Student: The target is an AlpA family phage regulatory protein from Burkholderiaceae, perhaps one domain of it, and the binder is an antibody Fv, numbered sequentially along each chain.
Target: MEHQTNAVALHRLPYVCQLTGLRKSTIYSMMRNGEFPRPVQIGRRAVAWRQGDLDAWICTRRPAALPAANALGRRLARNGAVSTENQ
Starting binder: VH: EVQLVESGGALVQPGRSLRLSCAASGFTFSNYDMHWVRQAPGKGLEWVSGINPSGSPTGYADSVKGRFTISRDNAKNSLYLQVNSLRAEDTALYYCVKARPTWGSPERTSVSLEYWGQGTLVTVSS VL: DIVMTQFPLSLPVTPGEPASISCRSSQSLEDEYGTKFLDWYLQKPGQSPQLLIYLDSNRASGVPDRFSGSGSGTDFTLKISRVEAEDVGVYYCMQGLELPTFGQGTRLEIK

Predicted structure:
Amino acid sequence: MEHQTNAVALHRLPYVCQLTGLRKSTIYSMMRNGEFPRPVQIGRRAVAWRQGDLDAWICTRRPAALPAANALGRRLARNGAVSTENQ
Amino acid sequence: EVQLVESGGALVQPGRSLRLSCAASGFTFSNYDMHWVRQAPGKGLEWVSGINPSGSPTGYADSVKGRFTISRDNAKNSLYLQVNSLRAEDTALYYCVKARPTWGSPERTSVSLEYWGQGTLVTVSS
Amino acid sequence: DIVMTQFPLSLPVTPGEPASISCRSSQSLEDEYGTKFLDWYLQKPGQSPQLLIYLDSNRASGVPDRFSGSGSGTDFTLKISRVEAEDVGVYYCMQGLELPTFGQGTRLEIK
Repeated sequence: MEHQTNAVALHRLPYVCQLTGLRKSTIYSMMRNGEFPRPVQIGRRAVAWRQGDLDAWICTRRPAALPAANALGRRLARNGAVSTENQ
Repeated sequence: EVQLVESGGALVQPGRSLRLSCAASGFTFSNYDMHWVRQAPGKGLEWVSGINPSGSPTGYADSVKGRFTISRDNAKNSLYLQVNSLRAEDTALYYCVKARPTWGSPERTSVSLEYWGQGTLVTVSS
Repeated sequence: DIVMTQFPLSLPVTPGEPASISCRSSQSLEDEYGTKFLDWYLQKPGQSPQLLIYLDSNRASGVPDRFSGSGSGTDFTLKISRVEAEDVGVYYCMQGLELPTFGQGTRLEIK
């Protein structure tokens, strides 16, 4: 049996937390700031997220900053370079 | 690097029509809401029209509804504004604008106008 | 349409001093998730507008941290902690809750 992503599926918050690795409070904070898809109403007091919206959001994620090996470089750029010499 | 290059602005008489174009590059055009915003000489900003990634729904300011038609061609990375029945008050610099990312909920998506072109000038004068 | 009103319309500022621009909407710009649909744009002389602040308090990419936005309901404020010469231009607030509408603009000038 092949497993395919179901773009029309709706997911409640526990699945969305599991899928993204984000906690509930982070998801709601991100929605408030326009950084996460908004859910659709599926009942009077129930919301769910479309799989297609979650997929689109995942496609806009950028690679994480490199681990601790780059921490000094970022610290030096923040502390020593306030100029716009090169972005 | 995001680039938006408008064209098609001209000096025309009232009642005439123009087609404004915007060539987009540096991003996946088909994933983003696109907008037109105009600025009359020496005046403030006025949102004109918007269009979602699939080409509908569309939105129009009351001042242009029924006269202007926004469209897009995702295969050509191009945005268009057909401007009909032009009036003196349509004289403005017309900006092509890319919205911030939205994720498939058009009835509830925010409009934040992230990148702007340089504009194309439409002058309507007798 | 939601009417956006800015104060002041003209703002002369001494370099290095703070500046504050107010924007008031004819109805609340908050939704049920606490999102505040108020953006700030800057148009420097001879340039296209640029996004400064989106959704009340989020700085756009490349915007210095001396710019900050805050507000709630119908009242919103853009603050510049220390004005620099490159901050000269016209500042616009915009609501994105419905079909977008802009304030009339605030011209910031160095005096």
All structures and binding effects discussed here are computed, and none has been measured. The first design combines three mutations in CDR-L1: L:D31E, L:Y33F and L:G34S. In the starting binder, L:D31 forms a salt bridge with target R38, L:Y33 packs against target Y28, M31, R38 and P39, and L:G34 makes only slight contact with target R32. What happens?

Tutor: Predicted affinity falls, so the starting binder remains the incumbent. The model gives no reliable placement for the altered loop, so its new contacts can't be described. Glutamate keeps the negative charge but is longer, phenylalanine loses tyrosine's hydroxyl, and serine adds bulk to a glycine. Any of these could disturb the loop, and the design doesn't separate them.

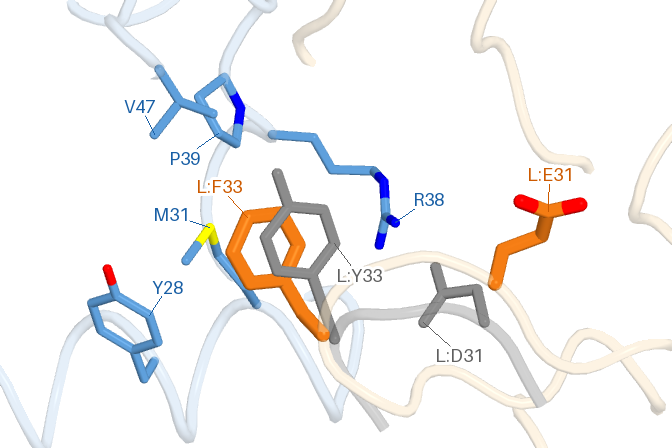
Close-up of L:Y33F and L:D31E near target Y28, M31, R38 and P39, with the old side chains in gray, the new ones in orange and the target in blue. Only one of the repeated predictions is pictured each time, with dashes for its possible hydrogen bonds; the text follows the consensus of the predictions, so the two can differ.

Student: Now CDR-H3, with H:T102F and H:S105I together. Neither the threonine nor the serine has a steady contact with the target.

Tutor: This time predicted affinity rises, and the double mutant becomes the incumbent. H:F102 now packs against target G34 and R38, while H:I105 still has no steady contact. The binding pose also shifts: L:N58 gains a hydrogen bond to target N33, but L:T35 loses one to the backbone of M31, and L:Y54 loses one to E35. A likely contributor is the larger, greasier surface that phenylalanine offers, though the two mutations are not tested apart.

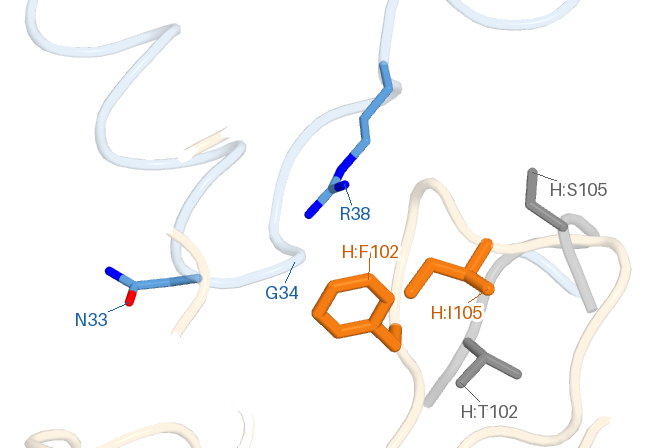
Close-up of H:T102F and H:S105I near target N33, G34 and R38, with the old binder laid onto the new pose.

Student: The following design spreads its mutations out: H:Y32N in CDR-H1, H:S112G in CDR-H3 and L:L97R in CDR-L3. In the incumbent, none of the three original residues steadily touches the target.

Tutor: The model favors this one too: predicted affinity rises, and all three mutations are carried forward. Yet none of the new residues makes a steady contact either. The changes appear elsewhere, with H:P106 now packing against target R38 and L:Y33 against Y28. The contacts don't show how the mutations bring this about, or which of them matters.

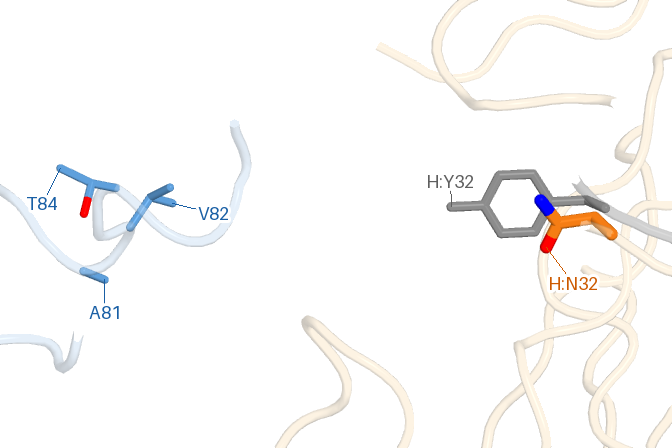
Close-up of H:Y32N, with target A81, V82 and T84 drawn.

Student: Consider H:S54D in CDR-H2 with L:L55M in CDR-L2. H:S54 has no steady target contact, whereas L:L55 packs against target N33.

Tutor: Predicted affinity rises, making this pair part of the incumbent. L:M55 keeps the packing on N33, and H:D54 still touches nothing steadily. With a shift in pose, the backbone of H:G104 gains a hydrogen bond to target R38 and H:I105 begins to pack against G34. In exchange, R38 loses its packing with H:F102 and H:P106, and Y28 loses L:Y33. Methionine's flexible side chain may suit N33 slightly better, but the gain can't be assigned to either mutation.

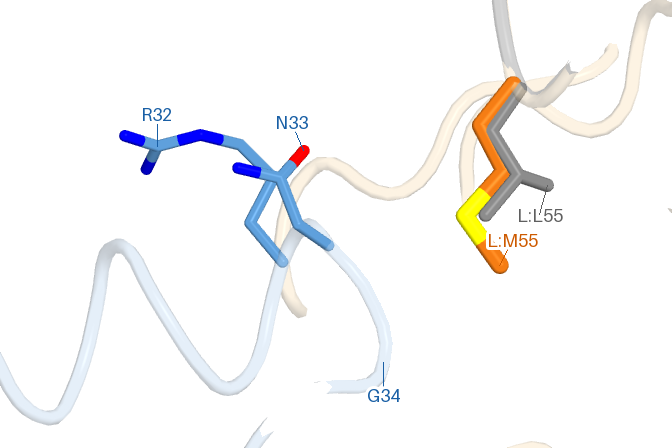
Close-up of L:L55M near target R32, N33 and G34, with the old binder laid onto the new pose.

Student: Here is a single mutation, L:Y33I in CDR-L1. The tyrosine now packs against target M31, R38 and P39.

Tutor: Predicted affinity falls, and the incumbent keeps its tyrosine. Isoleucine still packs against M31 and R38 and adds R32, but it no longer packs against P39. H:P106 and L:T35 even pick up packing on R38 and R32. These gains evidently don't compensate in the model, perhaps because isoleucine lacks the aromatic ring and hydroxyl of tyrosine.

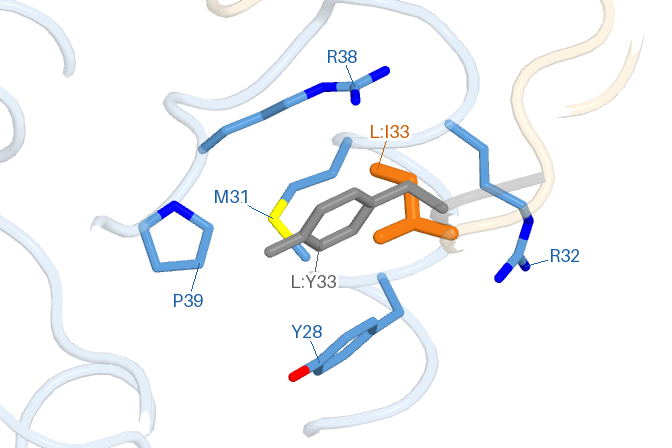
Close-up of L:Y33I near target Y28, M31, R32, R38 and P39.

Student: What about H:D33N in CDR-H1? That aspartate has no steady contact with the target.

Tutor: Even so, the prediction is a fall in affinity, and the mutation is dropped. H:N33 touches nothing steadily either, but the pose shifts. The hydrogen bond from the H:G104 backbone to target R38 disappears, as does the packing of H:I105 on G34, while H:F102 regains packing on R38. The mutation removes a negative charge, which may matter within the binder itself, though the contacts don't establish that.

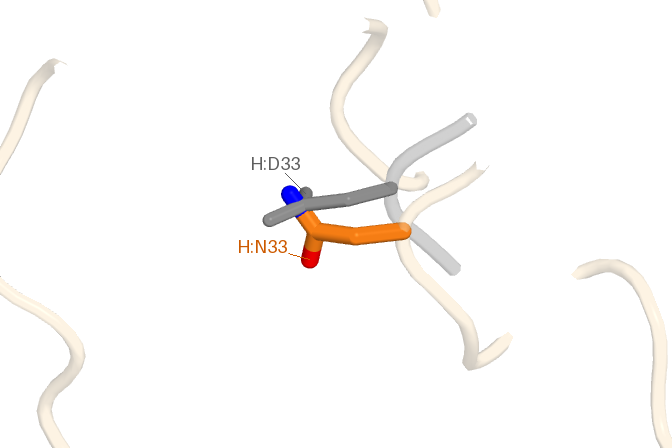
Close-up of H:D33N, where no target residue is close enough to be drawn.

Student: Take H:W103F in CDR-H3 together with L:M55L in CDR-L2. H:W103 packs against target E35, F36, P37, A56, W57 and T60, and shares a backbone-to-backbone hydrogen bond with G34. L:M55 packs against N33.

Tutor: Predicted affinity falls, so tryptophan and methionine both stay. H:F103 retains the backbone bond and packs against the same six residues, and L:L55 still packs against N33. The list of contacts therefore doesn't explain the drop, although the pose does shift. One plausible factor is that phenylalanine is smaller than tryptophan and offers less surface to the same residues. The leucine could also contribute.

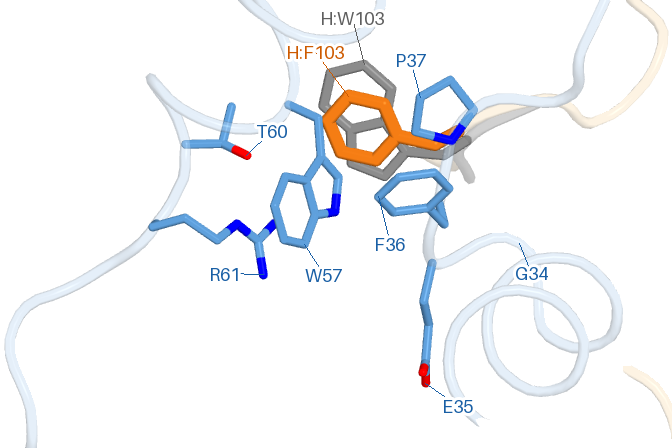
Close-up of H:W103F near target G34, E35, F36, P37, W57, T60 and R61.

Student: Another pair is H:E114G in CDR-H3 and L:S61V in CDR-L2. Neither original residue has a steady target contact.

Tutor: The predicted loss of affinity is large, and the incumbent stands. Neither replacement gains a steady contact; instead, the pose shifts and H:I105 loses its packing on target G34. Glycine removes a charged side chain and adds flexibility, which could unsettle the H3 loop. With L:S61V present as well, that remains a suspicion.

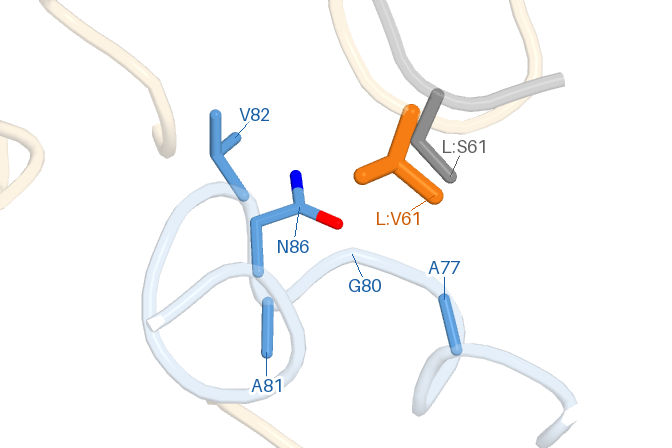
Close-up of L:S61V, with target A77, G80, A81, V82 and N86 drawn.

Student: Try H:G104P in CDR-H3 with L:D31N in CDR-L1. Both original residues reach target R38, H:G104 through a backbone hydrogen bond and L:D31 through its salt bridge.

Tutor: Predicted affinity falls sharply, and neither mutation is kept. The model has no dependable placement for either new residue. Asparagine has no charge with which to form the salt bridge to R38, and proline is far more rigid than glycine. Both changes plausibly hurt, but their shares are unknown.

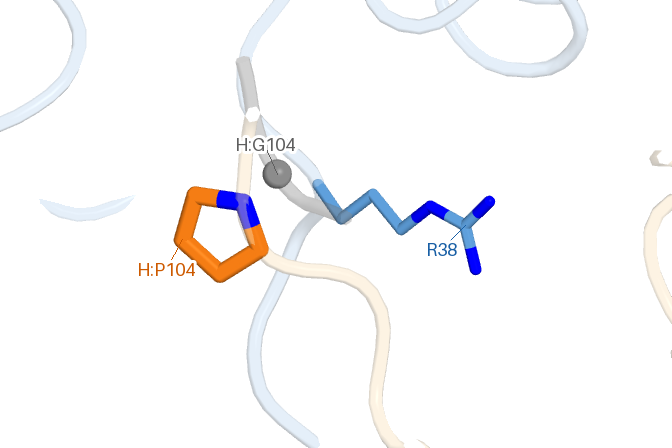
Close-up of H:G104P near target R38, with the variant laid onto the earlier pose.

Student: Three mutations in CDR-H3 come together here: H:R100K, H:P101H and H:P106S. H:R100 had a salt bridge with target E35 in the starting binder but has no steady contact in the incumbent. H:P101 has none either, and H:P106 only brushes R38.

Tutor: Predicted affinity stays about level, so there is no reason to replace the incumbent. H:K100 lightly touches target Q87, while H:H101 and H:S106 make no steady contact. The H:G104 backbone also loses its hydrogen bond to R38, apparently without a net cost in this combination. Since the original side chains contribute little direct contact, a small net effect is unsurprising.

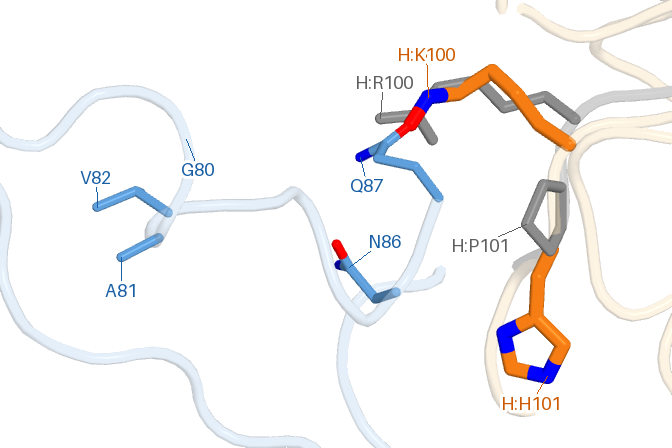
Close-up of H:R100K and H:P101H, with target G80, A81, V82, N86 and Q87 drawn.

Student: This design contains H:N31S in CDR-H1, H:F102T in CDR-H3 and L:M55L in CDR-L2. H:N31 has no steady contact, H:F102 packs against target G34, and L:M55 packs against N33.

Tutor: Predicted affinity falls, leaving the incumbent unchanged. H:T102 makes only a faint contact with G34, H:S31 makes no steady one, and L:L55 still packs against N33. The smaller, more polar threonine gives up hydrophobic surface at G34, a reasonable partial explanation. The other two mutations can't be ruled out.

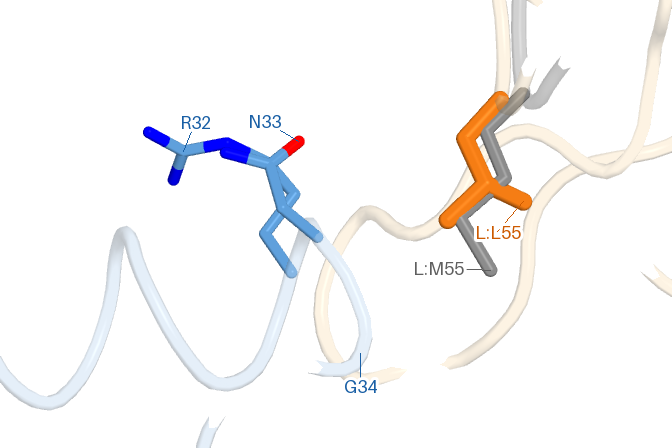
Close-up of L:M55L near target R32, N33 and G34.

Student: How does H:R100P with H:G104R fare, both in CDR-H3? H:R100 has no steady contact, and the backbone of H:G104 hydrogen-bonds to target R38.

Tutor: Predicted affinity falls by a wide margin, and the glycine and arginine remain. H:R104 still has a backbone hydrogen bond with R38, now to that residue's backbone, and H:P100 touches nothing steadily. The pose shifts, and L:Y33 gains packing on Y28. A large, positively charged side chain so close to R38 may be unwelcome, though H:R100P could share the blame.

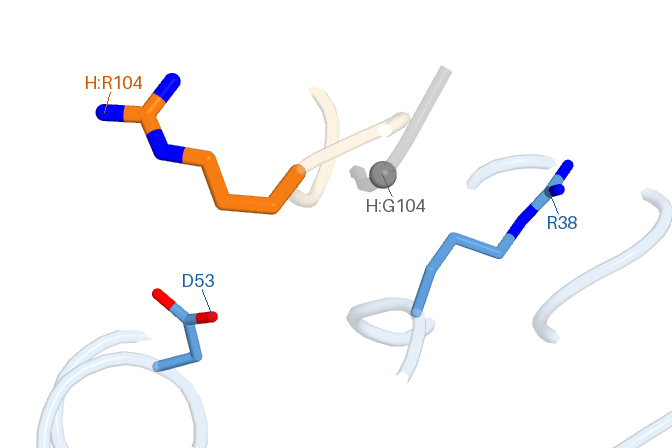
Close-up of H:G104R near target R38 and D53.

Student: Back to position 114 in CDR-H3, this time with H:E114L alone. The glutamate has no steady target contact.

Tutor: Predicted affinity again falls steeply, and the glutamate stays. H:L114 makes no steady contact, the pose shifts, and H:I105 loses its packing on target G34, as it does with H:E114G. Here the mutation stands alone, so the loss belongs to it. Leucine lacks glutamate's charge, which may help hold the binder's own loop in shape.

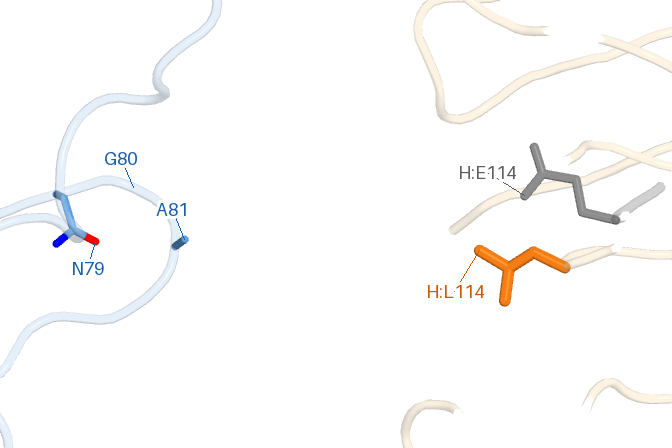
Close-up of H:E114L, with target N79, G80 and A81 drawn.

Student: And H:P101F, also alone in CDR-H3? The proline has no steady contact with the target.

Tutor: Predicted affinity rises, and H:F101 joins the incumbent. The phenylalanine lightly touches target N86 and Q87. Its larger aromatic side chain can reach surface that proline doesn't, which may account for the gain, though the contact is slight.

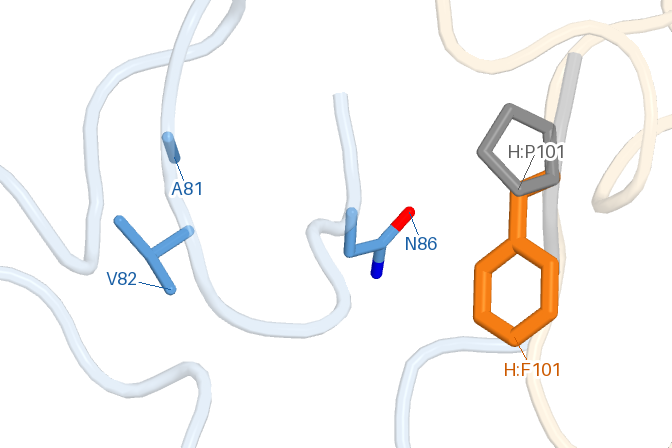
Close-up of H:P101F near target A81, V82 and N86.

Student: Then consider H:F101K with H:T109N, both in CDR-H3. H:F101 has that light contact with N86 and Q87, and H:T109 has no steady one.

Tutor: Predicted affinity barely moves, and the incumbent is retained. H:K101 loses the light contact, and H:N109 gains none. The phenylalanine's touch on N86 and Q87 is evidently not indispensable, although an effect from H:T109N could be masking its loss.

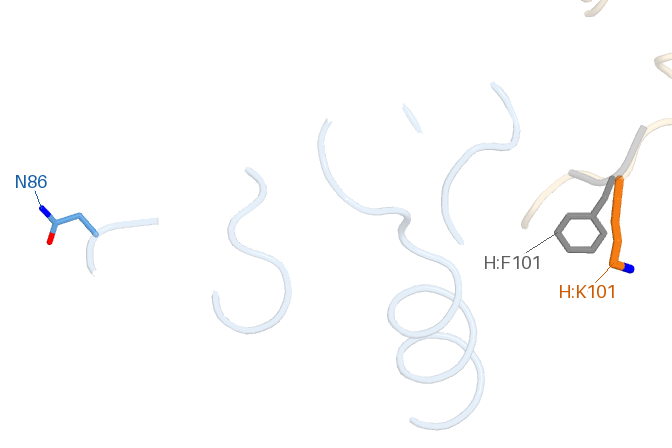
Close-up of H:F101K near target N86.

Student: Now H:G104W in CDR-H3 with L:Y33F in CDR-L1. The H:G104 backbone hydrogen-bonds to target R38, and L:Y33 packs against M31, R38 and P39.

Tutor: Predicted affinity drops heavily, so both mutations are rejected. That happens despite new contacts: H:W104 packs against R38 and has a backbone-to-backbone hydrogen bond with G34, H:R100 regains its salt bridge with E35, and L:T35 packs against R32. L:F33 keeps the tyrosine's packing. The pose shifts, however, and H:I105 leaves G34. Tryptophan's bulk in place of glycine is a likely cause, but the lost tyrosine hydroxyl may add to it.

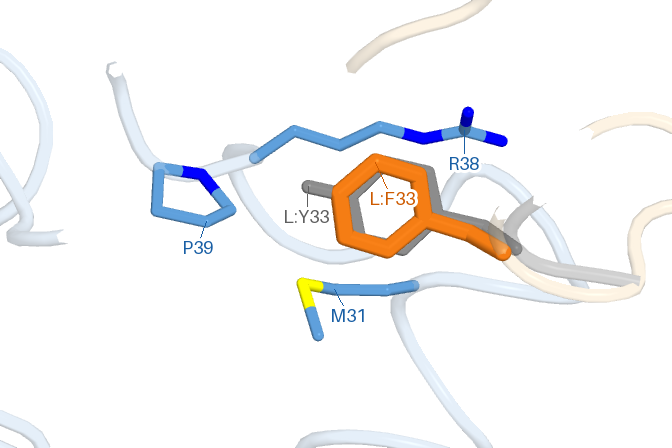
Close-up of L:Y33F near target M31, R38 and P39.

Student: Which design is the best overall, and what does it contain?

Tutor: It is the incumbent that includes H:P101F, and its predicted affinity is far above that of the starting binder. It carries H:Y32N, H:S54D, H:P101F, H:T102F, H:S105I, H:S112G, L:L55M and L:L97R.
Best design: VH: EVQLVESGGALVQPGRSLRLSCAASGFTFSNNDMHWVRQAPGKGLEWVSGINPDGSPTGYADSVKGRFTISRDNAKNSLYLQVNSLRAEDTALYYCVKARFFWGIPERTSVGLEYWGQGTLVTVSS VL: DIVMTQFPLSLPVTPGEPASISCRSSQSLEDEYGTKFLDWYLQKPGQSPQLLIYMDSNRASGVPDRFSGSGSGTDFTLKISRVEAEDVGVYYCMQGRELPTFGQGTRLEIK

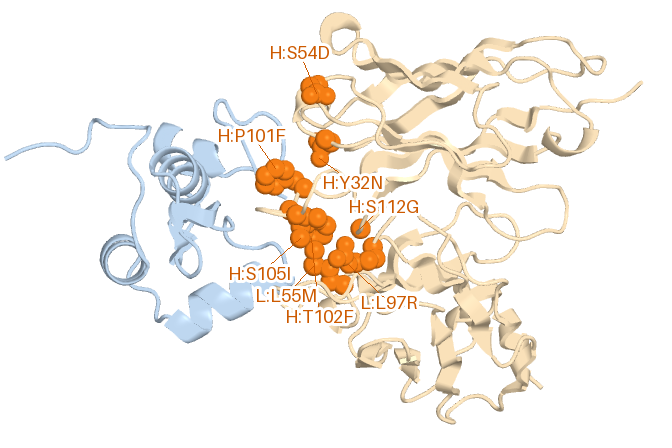
The whole complex, with the target in pale blue, the binder in pale orange and the side chains that differ from the start as orange spheres.

Student: So what does this target want from a binder?

Tutor: The predictions favor a large aromatic residue at H:103, where tryptophan covers E35, F36, P37, A56, W57 and T60; phenylalanine does worse there, though only tested alongside L:M55L. Hydrophobic side chains at H:102 and H:105 suit G34, and methionine at L:55 suits N33, but those preferences come from combined mutations.

R38 favors a negative charge opposite it. Aspartate at L:31 supplies one, and both glutamate and asparagine appear only in designs that do worse, always with other mutations. Nearby, L:T35 hydrogen-bonds to R38 and to the backbone of R32, and L:N58 to N33, so small polar residues fit there. Tyrosine is the best choice seen at L:33: isoleucine alone lowers predicted affinity, and phenylalanine appears only in losing combinations.

At H:104, keep glycine. Proline, arginine and tryptophan all accompany large predicted losses, though never as lone mutations. Keep H:E114 and H:D33 too, since replacing them can cost affinity even without a direct target contact. H:101 is more forgiving: phenylalanine improves on proline, while lysine, tested with H:T109N, scarcely changes the prediction. Above all, avoid judging a mutation by its new contacts alone, because a design can gain several and still be predicted to bind worse.